# Side-chain replacements in a nanobody against yeast cytochrome oxidase assembly factor 4

The site on Saccharomyces cerevisiae cytochrome oxidase assembly factor 4 posed a mixed chemical problem. Its helices and loops placed many carboxylates, which are costly to strip of water, beside aromatic and aliphatic groups that favor burial.

Target sequence: MSETGETSEYYKQALEEYKEVQEDEDPDVWDTRISKTGCYVENLALQLCHAETGDWRQCFNEMALFRKCWEKNGNRERVSTVDVDGTTSKDSEKKK

Starting nanobody (VHH) sequence: EVQLVESGGGLVQPGGSLRLSCAASGRLSSLNMIAWYRQAPGKGRELVAGIYRRVLTKYADSVKGRFTISRDNAKNTLYLQMNSLRPEDTAVYYCAARPLSYGGGSLSNENDYDYWGQGTLVTVSS

The two are predicted to dock like this:
């Protein structure tokens, strides 16, 4: 779980929260949906960073961890289509 | 849809203690963040202490070491234990919350809280 383990305190905090979520018999819809992505901890770490700092620019490490996890788990919903097809991906996004 | 009701405010001498309570109409586990804010006369509202989900706690620098935020999920109640009170702690104290379904939010941004209680007055004076 910490294979790409940066020293982010938010990642460590998110890991502890995830352990409790896994034990919860009545999970929220958001927790259930995000858990299915395989990136719950990385997503939460990013949210914790923003919750505390109020500034996404202080959260680049957490953003990088999340993006790496997202790609690793095959979650293509947010894939930048610029690199994926190398063509008019931006127009394709808008047509969806 | 979450109702928050504060209690426990009152008059206390400098150096004294009070414990504030915030009763929530729903489960605390359904909140993305819940916090105590305060507003002193002539000032804006400021974060006193807040909890994001279950693990992130933030305190205003002016209250660190003196105030402790806690919650009792079985009673759906948020607490603020205030020790070593000073005259500058005089304010109306508010409980505020953001639903888990909205996600996100910043603890110190009052505009990220969707539900607010009516407030309870704390006066620290001899």

All structures were modeled, and every effect on binding was a prediction, not a measurement. Numbering ran sequentially along each chain and followed no antibody scheme.

At the start, the binder's CDR2 loop lay against the target helices, while its CDR3 residues L100 and L107 met target D28 and A51, respectively. Each candidate was made from and compared with the parent, the best design up to that point.

## 1. Candidate S106M

When S106M was put into CDR3, predicted affinity held. Serine had grazed target H50, A51 and G54, whereas methionine packed against H50 and G54. Binder V55 lost its packing on target Q13 and E17, possibly offsetting the gain. The parent was retained.

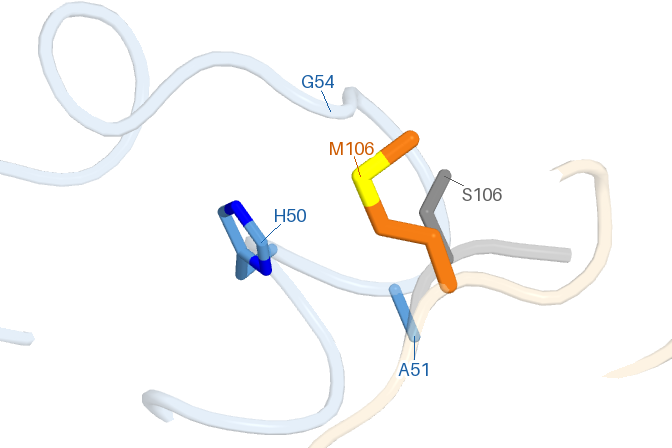
S106M beside target H50, A51 and G54, with the old side chain gray, the new one orange and target residues blue. Throughout, dashed lines are the polar contacts of just the one model drawn; the text follows the consensus of the predictions, so the two can differ.

## 2. Candidate K58R/L100R

With K58R/L100R in the binder, predicted binding stayed put. In CDR2, R58 exchanged a hydrogen bond to the target E52 backbone for a salt bridge with that residue. In CDR3, R100 replaced packing on target D28 with salt bridges to D28 and D31. These pairs may only have repaid their desolvation cost, and neither replacement was kept.

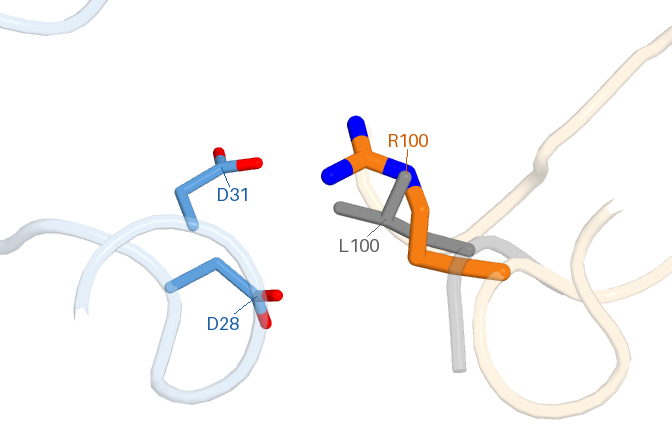
L100R with target D28 and D31.

## 3. Candidate R54M

R54M, compared with the parent, was predicted to preserve affinity. The CDR2 arginine had packed on target E17 and paired with E20, while methionine found no stable partner. That salt bridge therefore seemed dispensable in this background. The parent kept R54.

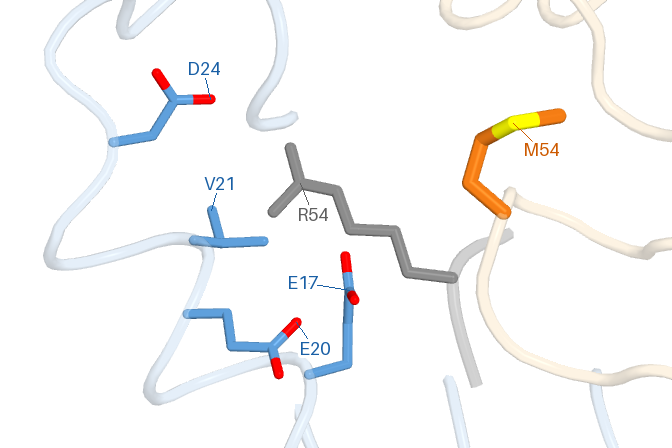
R54M with target E17, E20, V21 and D24.

## 4. Candidate R27K

When R27K was introduced into CDR1, computed affinity remained about the same. Lysine formed a salt bridge with target D26, where arginine had made no lasting contact. An ion pair on a loop may be worth little in water. The replacement was dropped.

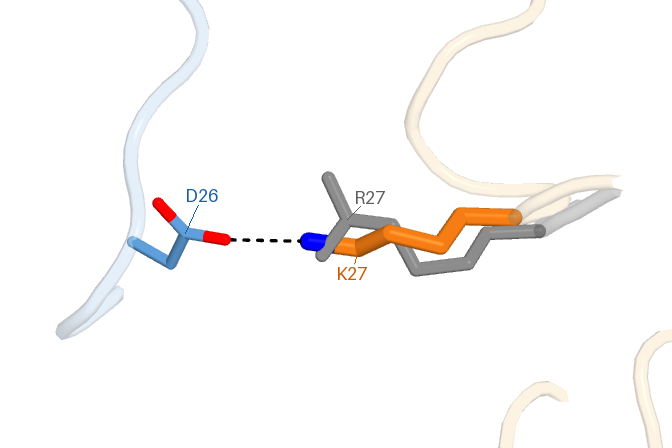
R27K with target D26.

## 5. Candidate S30R/P99S

With S30R/P99S, predicted binding went up slightly. Neither original residue had engaged the target steadily. R30 in CDR1 now paired with target D26 and D28, S99 in CDR3 stayed unengaged, and binder R54 lost its bridge to target E20. Charge complementarity was a plausible cause, although the replacements were not separated. This candidate became the parent.

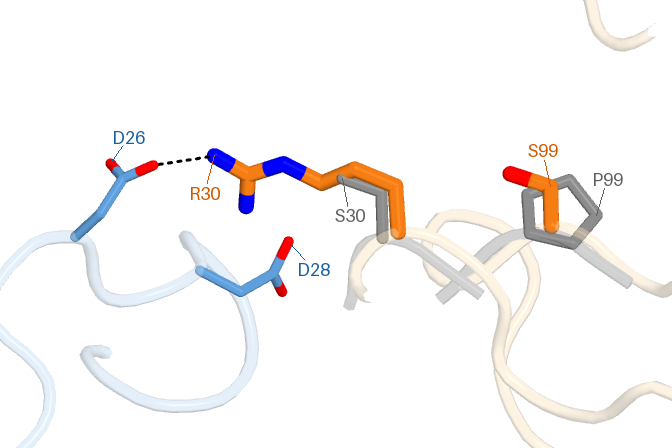
S30R/P99S with target D26 and D28.

## 6. Candidate G103P

G103P was predicted to enhance affinity over the parent. The CDR3 glycine had lacked a stable contact, whereas proline rested against target W30. Its ring suited the indole surface and may also have stiffened the loop. Although binder R30 lost its bridge to target D28, P103 was carried forward.

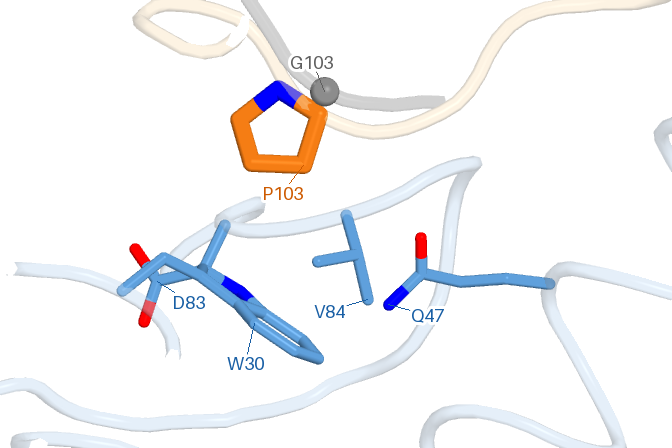
G103P with target W30, Q47, D83 and V84.

## 7. Candidate N32K

When N32K was put into CDR1, modeled affinity held. Unlike the unengaged asparagine, lysine formed salt bridges with target D28 and D31. Binder L100 meanwhile lost its packing on target D28, suggesting that one contact had displaced another. The parent was unchanged.

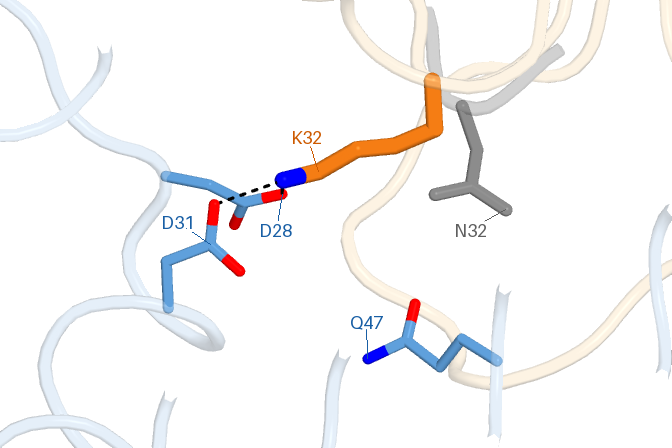
N32K with target D28, D31 and Q47.

## 8. Candidate S106N

With S106N in CDR3, predicted binding stayed level. Asparagine packed on target G54, which serine had only brushed. Binder L107 gained packing on target A51 while binder R53 lost packing on target E17, an apparently even exchange. The candidate was set aside.

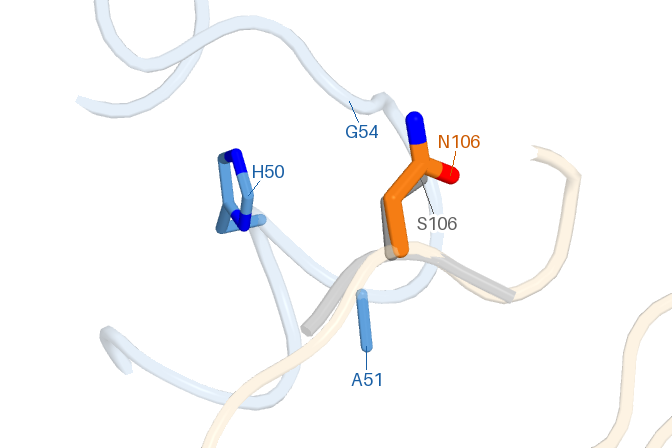
S106N with target H50, A51 and G54.

## 9. Candidate Y102S/S106N

Y102S/S106N was expected to preserve the parent's affinity. CDR3 position 102 made no steady contact as either tyrosine or serine, and N106, like serine before it, only skimmed target H50, A51 and G54. The aromatic ring appeared unnecessary, but the parent was retained.

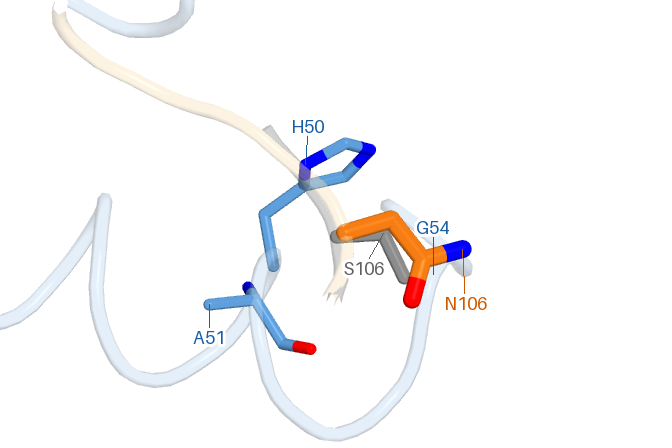
S106N near target H50, A51 and G54.

## 10. Candidate N32M/Y102S/S106N

When N32M/Y102S/S106N was introduced, predicted affinity rose. Previously unengaged, binder position 32 now packed on target W30, as did binder L100. In CDR3, S102 stayed free and N106 settled against target G54. Only N32M distinguished this candidate from the preceding one, so methionine made the difference in this background, perhaps by covering the indole. All three replacements were carried forward.

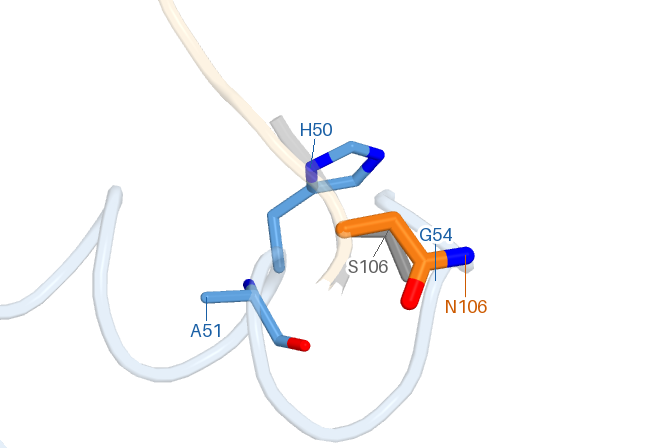
S106N alongside target H50, A51 and G54.

## 11. Candidate M32K/R98Q

With M32K/R98Q, computed binding went up. K32 in CDR1 gave up methionine's packing on target W30 without finding another partner, and CDR3 position 98 had no stable contact before or after. The contacts did not explain the improvement. Both replacements entered the parent.

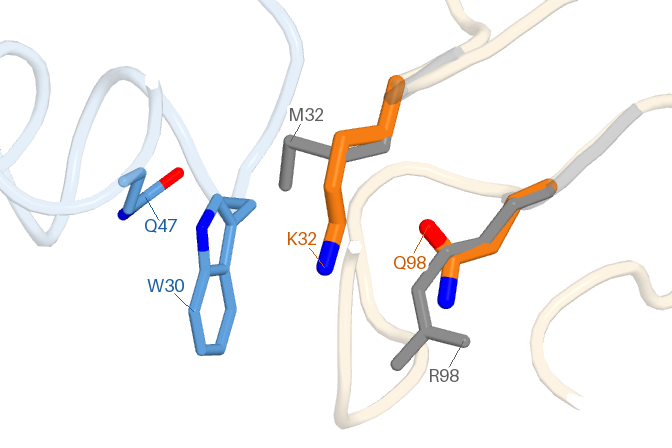
M32K/R98Q with target W30 and Q47.

## 12. Candidate S101I

S101I, compared with the parent, was predicted to reduce affinity sharply. The CDR3 serine had lightly touched target W30, and isoleucine made no steady contact. Binder R53 and R54 gained aspartate partners but lost their respective bonds to target Y40 and E20. The branched side chain may have shifted the binder, and it was discarded.

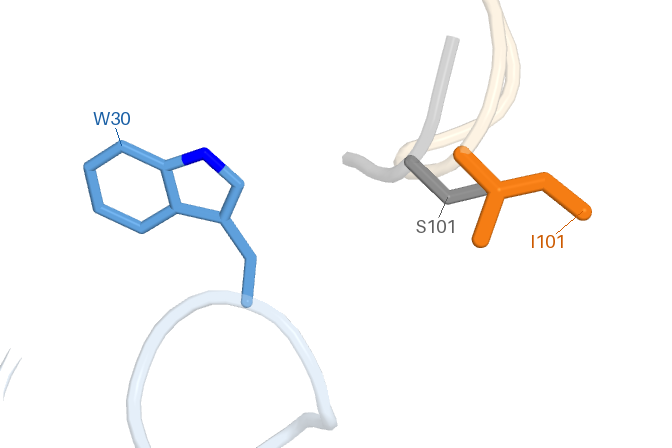
S101I with target W30.

## 13. Candidate G105M/L107Y

When G105M/L107Y was put into CDR3, predicted affinity fell steeply. In the parent, G105 grazed target H50 and A51, while L107 packed on target A51 and shared a backbone hydrogen bond with it. The candidate could not be placed reliably, so crowding by the larger side chains remained a conjecture. Neither was kept.

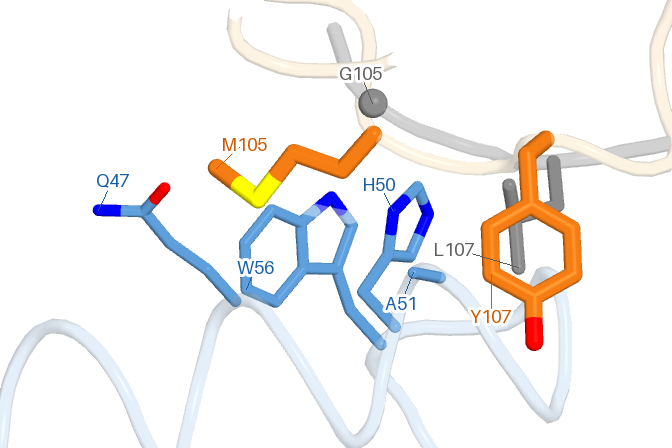
G105M/L107Y with target Q47, H50, A51 and W56.

## 14. Candidate R53Y/V55I

With R53Y/V55I in CDR2, modeled binding went down greatly. Binder R53 had bridged target E17 and D31 and hydrogen-bonded to Y40, while binder V55 had nestled among target Q13, E16, E17 and L48. No dependable pose emerged. Lost charge, added bulk or both could have been responsible, and the parent stood.

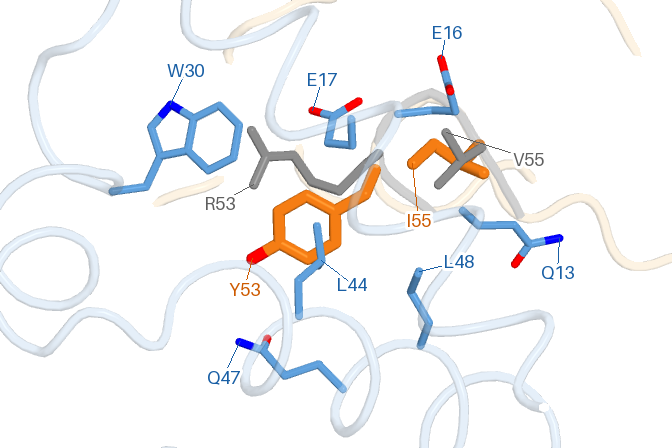
R53Y/V55I with target Q13, E16, E17, W30 and L48.

## 15. Candidate T57I/P103R/N106S

T57I/P103R/N106S was predicted to reduce affinity severely. In CDR2, I57 brushed target E52 where threonine had been unengaged. In CDR3, R103 lay against target K94, replacing a proline that by then lacked steady contact, and S106 loosened the packing on target G54. Like-charge repulsion or a more flexible loop might have contributed, but no replacement was isolated. None was kept.

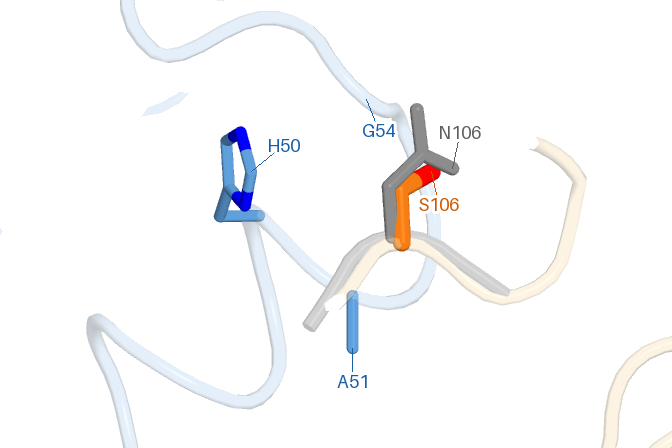
N106S with target H50, A51 and G54.

## 16. Candidate L107V

When L107V was put into CDR3, predicted affinity probably fell. Valine kept both the backbone hydrogen bond and the packing with target A51, so the local contacts offered no explanation. Farther away, binder R54 lost its bridge to target E20. Leucine was retained.

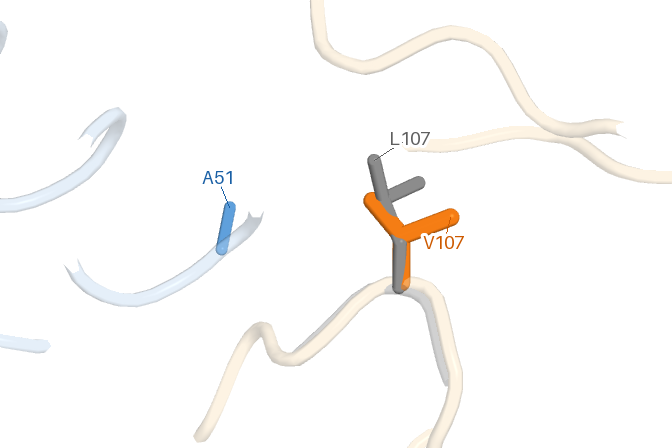
L107V with target A51.

## 17. Candidate L100Y

With L100Y in CDR3, computed binding dropped steeply. Leucine had packed on target D28 and W30, whereas tyrosine scarcely reached D28. Binder R54 also traded contacts with target E17 and E20 for V21 and D24. The rigid ring apparently fitted poorly, and the parent was retained.

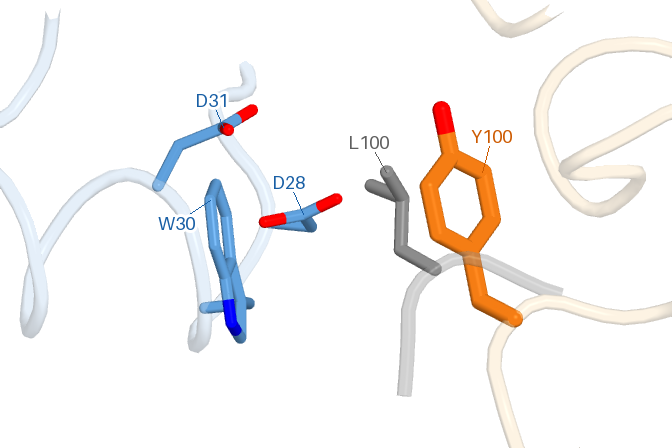
L100Y with target D28, W30 and D31.

## 18. Candidate R54K/N106S

R54K/N106S was predicted to leave affinity far below the parent's. In CDR2, K54 still packed on target E17 but exchanged arginine's E17 and E20 bridges for one with D24. In CDR3, S106 only grazed target G54. Similar or larger changes at each position had been neutral in earlier parents, so the loss could not be assigned to either and may have depended on background. Neither was kept.

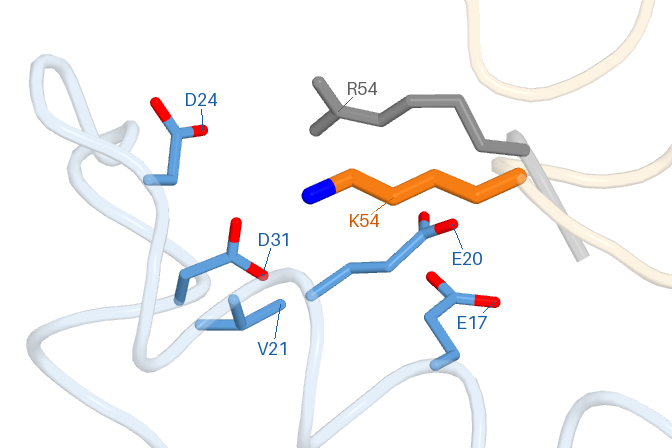
R54K, with the old binder laid onto the new pose, near target E17, E20, V21, D24 and D31.

## The resulting design

Candidate 11 was the best overall, carrying S30R/N32K/R98Q/P99S/Y102S/G103P/S106N. Its predicted binding was far better than that of the starting nanobody, and its interface was modeled with moderate confidence.

Final sequence: EVQLVESGGGLVQPGGSLRLSCAASGRLSRLKMIAWYRQAPGKGRELVAGIYRRVLTKYADSVKGRFTISRDNAKNTLYLQMNSLRPEDTAVYYCAAQSLSSPGGNLSNENDYDYWGQGTLVTVSS

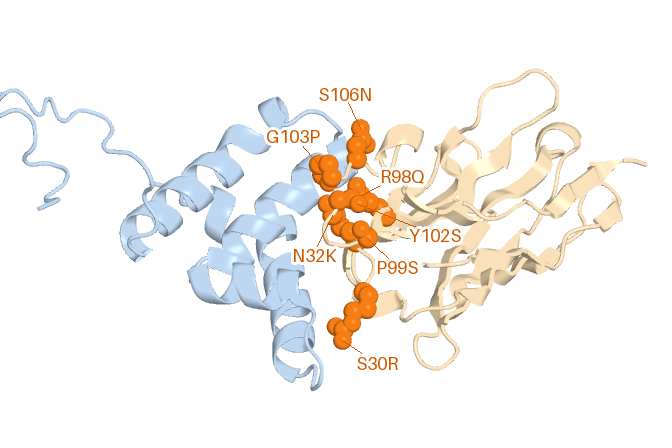
The final complex, with the target pale blue, the binder pale orange and side chains that differ from the start as orange spheres.

The predictions favored an interface centered on CDR2. Binder R53 and R54 faced target E17, E20 and D31, while binder Y52, V55 and L56 supplied aromatic and aliphatic packing around target L48. Binder K58 reached the target E52 backbone, and binder R30 added a positive charge near target D26.

In CDR3, the models favored leucine at 100 against target D28 and W30, a small serine at 101, proline at 103 and probably leucine at 107 against target A51. Binder N106 packed on target G54 but, like K32 and Q98, was adopted only in combination.

Extra salt bridges alone generally brought no predicted benefit. The predictions argued most directly against isoleucine at binder position 101 and tyrosine at 100. From combined replacements, they also argued against enlarging 105 and 107 together or disturbing the arginines and compact valine at 53 to 55.